# Designing an antibody Fv against the OTU domain of Arabidopsis OTU12

The target is the OTU domain of OVARIAN TUMOR DOMAIN-containing deubiquitinating enzyme 12 from Arabidopsis thaliana.

Target sequence: LCELKVSGDGNCQFRALSDQLYRSPEYHKQVRREVVKQLKECRSMYESYVPMKYKRYYKKMGKFGEWGDHITLQAAADRFAAKICLLTSFRDTCFIEIIPQYQAPKGVLWLSFWSEVHYNSLYDI

Starting Fv, numbered sequentially along each chain: VH: EVQLVQSGAEVKKPGASVKVSCKASGYTFTSHTMHWVRQAPGQGLEWIGYIIIAFRYSTYARKFQGRVTMTADTSTSTVYMELSSLRSEDTAVYYCARTSKGPSRVLGYWGQGTLVTVSS VL: DVQVTQSPSSLSASVGDRVTITCRSSQSITDDDGDNELSWYLHKPGKAPQLLIYEASNRASGVPDRFSGSGSGTDFTLTISSLQPEDFATYYCQQTYDARWTFGQGTKVEIK

This is the structural model for those sequences.
Amino acid sequence: LCELKVSGDGNCQFRALSDQLYRSPEYHKQVRREVVKQLKECRSMYESYVPMKYKRYYKKMGKFGEWGDHITLQAAADRFAAKICLLTSFRDTCFIEIIPQYQAPKGVLWLSFWSEVHYNSLYDI
Amino acid sequence: EVQLVQSGAEVKKPGASVKVSCKASGYTFTSHTMHWVRQAPGQGLEWIGYIIIAFRYSTYARKFQGRVTMTADTSTSTVYMELSSLRSEDTAVYYCARTSKGPSRVLGYWGQGTLVTVSS
Amino acid sequence: DVQVTQSPSSLSASVGDRVTITCRSSQSITDDDGDNELSWYLHKPGKAPQLLIYEASNRASGVPDRFSGSGSGTDFTLTISSLQPEDFATYYCQQTYDARWTFGQGTKVEIK
Repeated sequence: LCELKVSGDGNCQFRALSDQLYRSPEYHKQVRREVVKQLKECRSMYESYVPMKYKRYYKKMGKFGEWGDHITLQAAADRFAAKICLLTSFRDTCFIEIIPQYQAPKGVLWLSFWSEVHYNSLYDI
Repeated sequence: EVQLVQSGAEVKKPGASVKVSCKASGYTFTSHTMHWVRQAPGQGLEWIGYIIIAFRYSTYARKFQGRVTMTADTSTSTVYMELSSLRSEDTAVYYCARTSKGPSRVLGYWGQGTLVTVSS
Repeated sequence: DVQVTQSPSSLSASVGDRVTITCRSSQSITDDDGDNELSWYLHKPGKAPQLLIYEASNRASGVPDRFSGSGSGTDFTLTISSLQPEDFATYYCQQTYDARWTFGQGTKVEIK
């Protein structure tokens, strides 16, 4: 696998998703907005996992530069009907699949996840 | 009934690691988050972090970032907290706690606690 | 991170006394909907902590009526209207306004 590195700022999850979805990281703002729409519109799917007031959470995630998390990844999988495959640096879990909760995936997005914070886009060579 | 049963007391030397377990029963293991809270002797409660078991995602208090790892085993319904590079000030009772059914921001169910003693 | 500070750090009281404990946050923890993101816990040595109050004023299931909470913004109060023998414990406030939670330092309520 080949890794396309994206900027190590608070947008990196959404840049990596943008690159997999649209073959360019530049649409990360649009990806973030769609993910936040999913969080807002389908609250019951996520709110039990959020350790703060849910409305505050999705408003926070709407701010550009805010670091995405695995809740935003699950929301992305659900919104885009895509399986998200993560290659991780975790010692005991090097591969994670995130599957849409209520529909069959229409595609697969490949990301790497480093040091518990950074996401990049992956390509097959 | 929701039950959280933790592993037994541990004695460790400085520089070692400890892995405390928390076995959950009485609910769907992946439907809630699990938090960890500790209390050192003569000190107050201190929040360590949480794991979202369904997503295998953890967030830690800044003080513990880089030294703590939370994991889960869905086959045994068990959450683990591992604390590395132990110091004497890490001597504490460690609790696992699950969020309540209603507000996900409150800890309604607690384990019995695990005493970890760090001494030379 | 949002910090919460309790007052007093300890107090001595007799059975039947009215006890008041305060908690002050470093910033407002009242959200846009008017909900107060503060909880109160009771903790006895050798026991797990017990939730008493959530959202500043709501009693958790099974908590006696003598426990009440009030406040908003940055200032919150736990009141025990008539202290019972089982109420001698340490009490903690906790904020849930941010994803990284914090506890107050605790207030120890001791028998006089």

Every structure and binding outcome here is computed, and none is measured.

## Around target P51

The predicted effect of VH Y50→M, I52→M and R105→F with VL T96→M is weaker binding. In the parent, VH Y50 rests on target P51, VH I52 on target Y49 and I71, and VH R105 along target P51 to K53. The variant has no reliable pose, so we cannot tell which change matters.

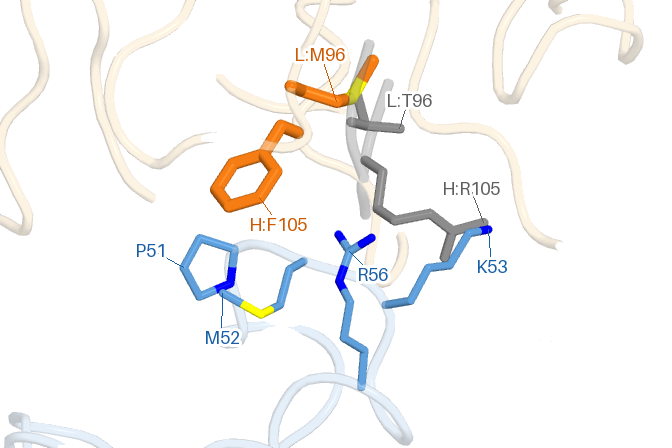
VH R105→F and VL T96→M near target P51, M52, K53 and R56, with old side chains gray, new ones orange and target residues blue. Only one of the repeated predictions is pictured each time, with dashes for its possible hydrogen bonds; a bond that most other predictions lack is treated as absent in the text.

With VL D31→E and W101→F, engagement with the target is expected to fade. The parent's VL D31 pairs with target K53, while VL W101 covers target P51 and hydrogen-bonds to its backbone. Phenylalanine lacks the indole NH, a plausible cost, but the new pose is uncertain.

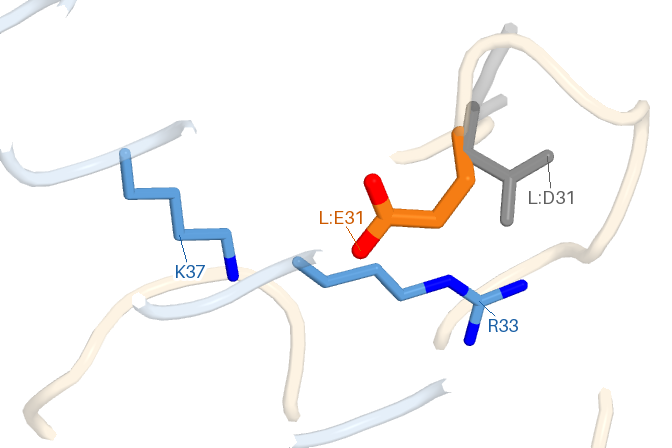
VL D31→E with target R33 and K37, the old binder laid onto the new pose.

## CDR-H2, CDR-L3 and their neighbors

For VH S31→Q and F55→L, the predicted effect on binding is about nil, and the parent stays. VH S31 only grazes target S48 and Y49, but VH F55 lies against target Y49, H70 and Q74. Without a dependable pose, the contacts do not explain why removing that ring seems tolerated.

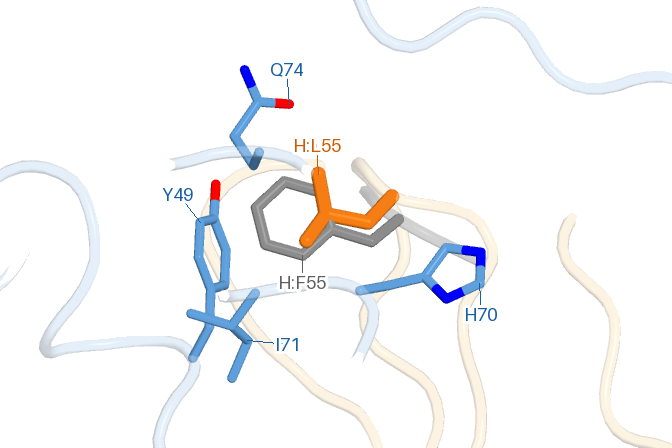
VH F55→L beside target Y49, H70, I71 and Q74.

The computed effect of VH A54→K and VL A99→T on binding is favorable. The lysine keeps alanine's contact with target Y49 and reaches far enough to hydrogen-bond to target Q101. The threonine sits against target P51 and M52, which alanine hardly reached. Either could account for the gain, and both carry forward into the new parent.

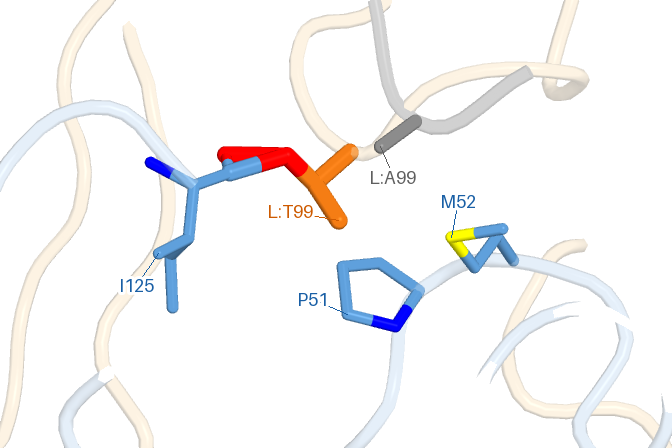
VL A99→T with target P51, M52 and I125.

Here is what VH I53→P and R105→Y with VL E37→F and T96→G do: they slightly lower predicted affinity. VL F37 gains packing against target K53 and R56, and VL D31 shifts its packing from the former to the latter. However, VH Y105 and VL T99 lose their hold on target P51, and VL Y97 loses a hydrogen bond to target R56. The losses may narrowly outweigh the gains.

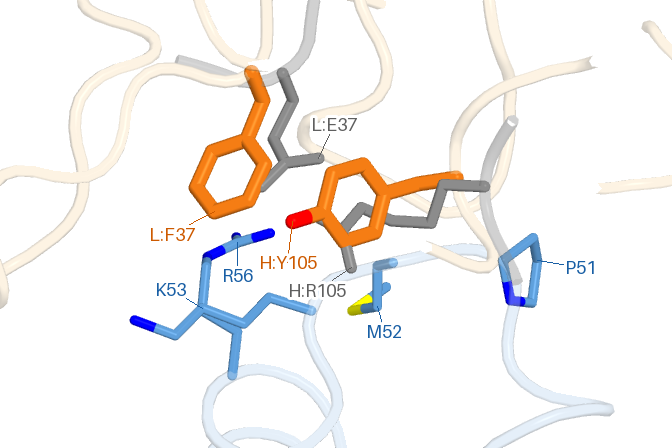
VH R105→Y and VL E37→F near target P51, M52, K53 and R56.

## The light chain and the target's basic patch

The predicted result of VH I52→M and VL D33→S is much weaker binding. A flexible side chain replaces the branched one against target Y49 and I71, and serine removes the charge that paired with target K53 and K55. Either could hurt, though no trustworthy pose emerges.

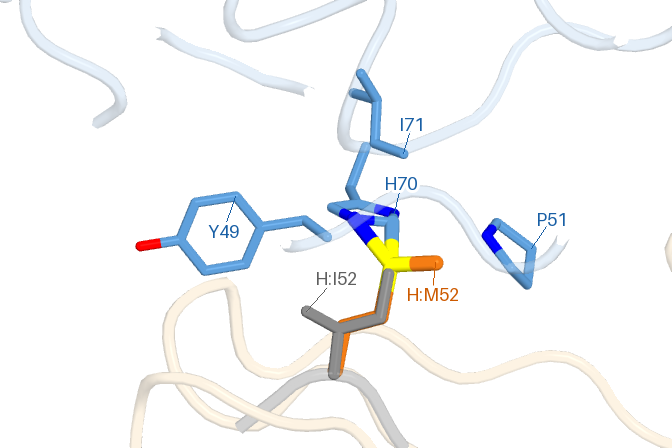
VH I52→M near target Y49, P51, H70 and I71, the old binder laid onto the new pose.

With VH S104→Q and VL D35→Y, Y97→F and W101→R, modelled engagement falls sharply. In the parent, VH S104 hydrogen-bonds to the target backbone at E47 and V50, VL D35 pairs with target K53, and VL Y97 hydrogen-bonds to target R56. The pose is unresolved, but removing an acid and adding arginine plausibly suits this basic surface poorly.

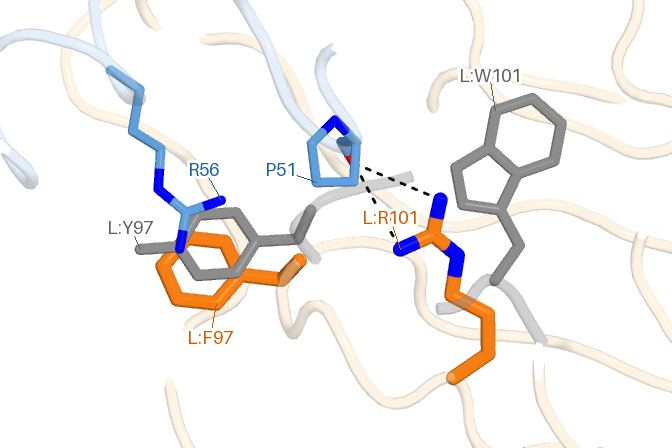
VL Y97→F and W101→R beside target P51 and R56.

For VH T59→I and VL D31→Q, the binding prediction is strongly unfavorable. VH T59 has no consistent target contact, whereas VL D31 forms a salt bridge with target K53 that glutamine cannot make. Lost charge is one candidate, but with no reliable pose, an indirect effect on CDR-H2 remains possible.

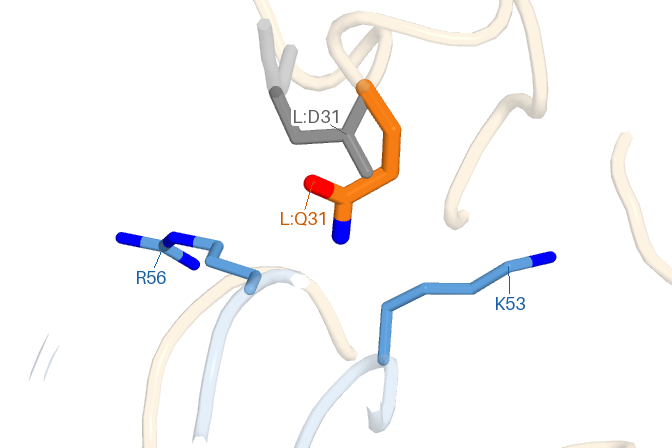
VL D31→Q near target K53 and R56.

The modelled effect of VL E37→Q, Y97→E, R100→K and W101→I on binding is severely detrimental. VL E37 and R100 make little or no target contact in the parent, so suspicion falls on losing the aromatic rings against target R56 and P51. The variant cannot be placed confidently enough to check.

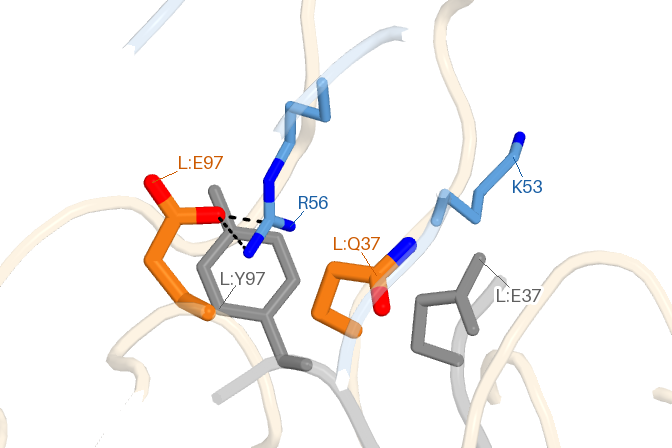
VL Y97→E and E37→Q with target K53 and R56.

## CDR-H3 and the surrounding loops

Here is what VH S104→T with VL D33→N, T99→Y and R100→F does: it lowers predicted affinity. VL Y99 adds contact with target K60 and a hydrogen bond to target D69. Against that, VL N33 gives up the salt bridges to target K53 and K55, and VL D31 also releases target K53. VH T104 loses the bond to target E47, and VH T33 leaves target Y49. The tyrosine's reach apparently cannot compensate.

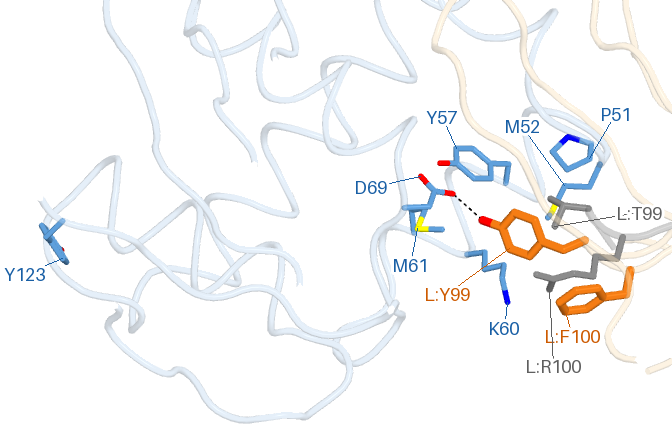
VL T99→Y and R100→F near target P51, M52, K60 and D69.

With VH S104→P and R105→Y plus VL E37→L, engagement is expected to intensify. Proline trades serine's hydrogen bonds for packing against target V50, while still touching target S48. The tyrosine spans target P51 to K53, and the leucine meets target K53, although VL D31 loses its packing there and VL D33 its salt bridge. Better nonpolar fit and a stiffer loop may explain the gain, but no change is isolated. This design becomes the parent.

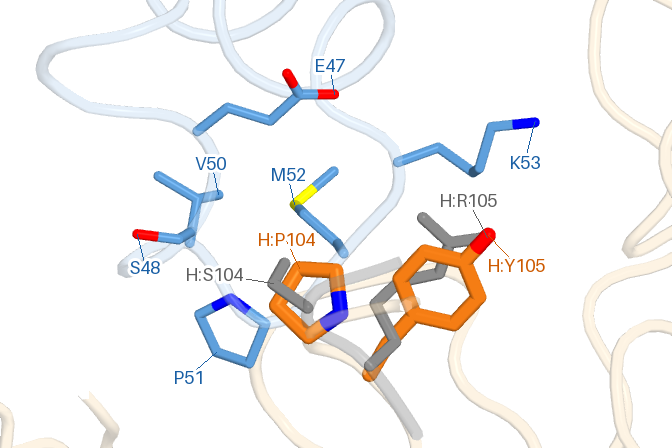
VH S104→P and R105→Y along target E47, S48 and V50 to K53.

For VH K54→V, F55→Y, Y57→L and P104→S, the computed effect on binding is very unfavorable. Serine recovers its hydrogen bonds, and VH V54 and L57 still touch target Y49 and H70, respectively. VH Y55 bonds to target Q101 but leaves target Y49 and I71, while VL D98 loses a salt bridge to target K60. Those losses may dominate despite some new packing elsewhere, though they hardly explain so large a drop.

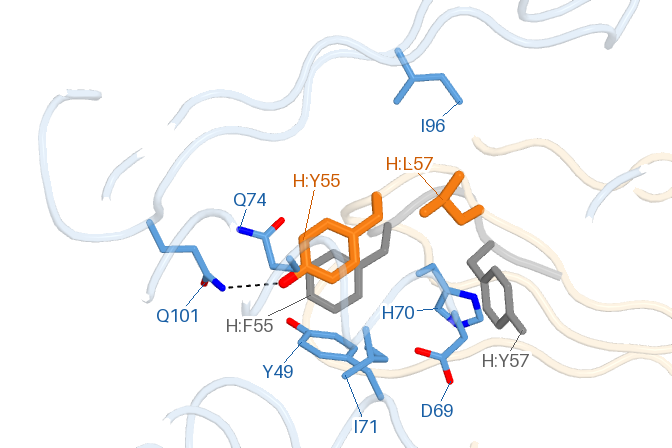
VH F55→Y and Y57→L among target Y49, H70, I71, Q74 and Q101.

The expected effect of VH K54→V and Y105→F with VL L37→F on binding is strongly detrimental. The parent's VH K54 lies on target Y49, and VH Y105 and VL L37 both meet target K53. A bulkier residue at VL 37, or the missing hydroxyl or charge, could be responsible, but the pose is too uncertain to say.

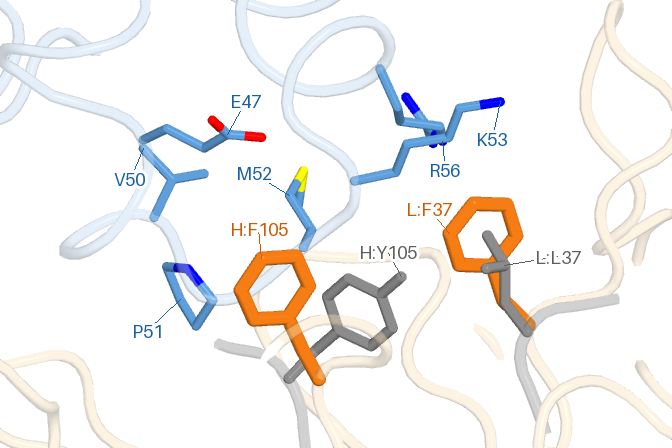
VH Y105→F and VL L37→F near target P51, M52, K53 and R56.

Here is what VH H32→F, S58→A, T99→V and P103→I do: they raise predicted affinity, and all are kept. VH 32 only brushes target Y49 before and after, and the others make no lasting target contact. Direct contacts therefore do not explain the gain, which might come from loop shape or internal packing.

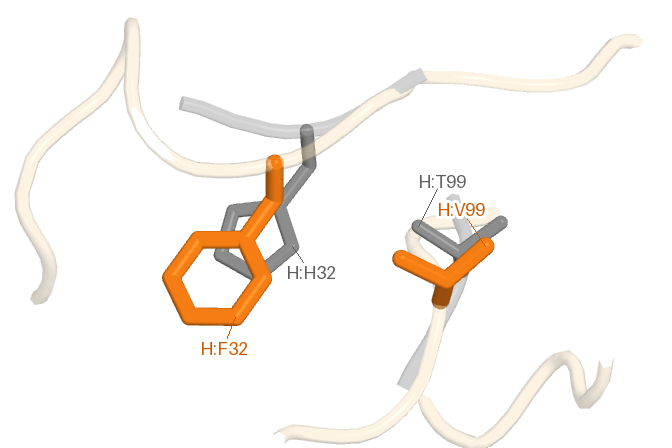
VH H32→F and T99→V, with no target residue close enough to draw.

## The whole interface

That last design is the best overall, with far better predicted binding than the start. It carries VH H32→F, A54→K, S58→A, T99→V, P103→I, S104→P and R105→Y, plus VL E37→L and A99→T, and its interface is confidently modelled.

Final sequence: VH: EVQLVQSGAEVKKPGASVKVSCKASGYTFTSFTMHWVRQAPGQGLEWIGYIIIKFRYATYARKFQGRVTMTADTSTSTVYMELSSLRSEDTAVYYCARVSKGIPYVLGYWGQGTLVTVSS VL: DVQVTQSPSSLSASVGDRVTITCRSSQSITDDDGDNLLSWYLHKPGKAPQLLIYEASNRASGVPDRFSGSGSGTDFTLTISSLQPEDFATYYCQQTYDTRWTFGQGTKVEIK

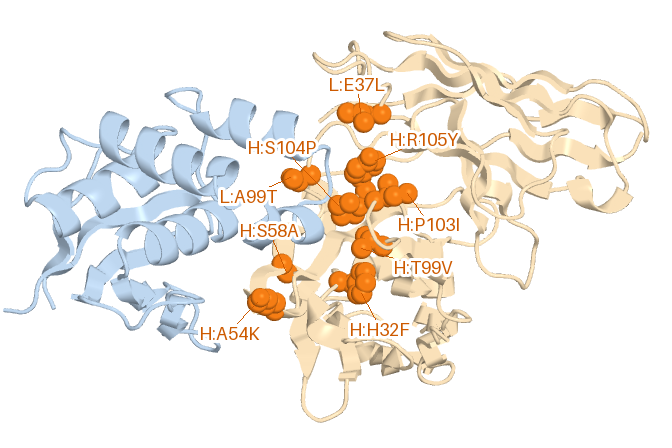
The final complex, target pale blue and binder pale orange, with side chains that differ from the start as orange spheres.

The predictions favor close packing over target S48 to M52: aromatics at VH 50, VH 105 and VL 101, proline at VH 104, and threonine at VH 33 and VL 99. Alongside, hydrophobic VH I52 and F55 cover target Y49 and I71, VH Y57 meets target H70, and the long VH K54 reaches target Q101.

They also favor acids facing the basic patch. VL D35 and E55 pair with target K53, VL D33 with target K55, VL D32 with target K59, and VL D98 with target R56 and K60. VL L37 and Y97 add packing against target K53 and R56, respectively.

The predictions disfavor designs that neutralize the CDR-L1 aspartates, replace VL Y97 or W101, or put methionine at VH 52, valine at VH 54, or phenylalanine at VH 105 or VL 37. Each of these came with other changes, so the cautions apply most firmly to the combinations tried.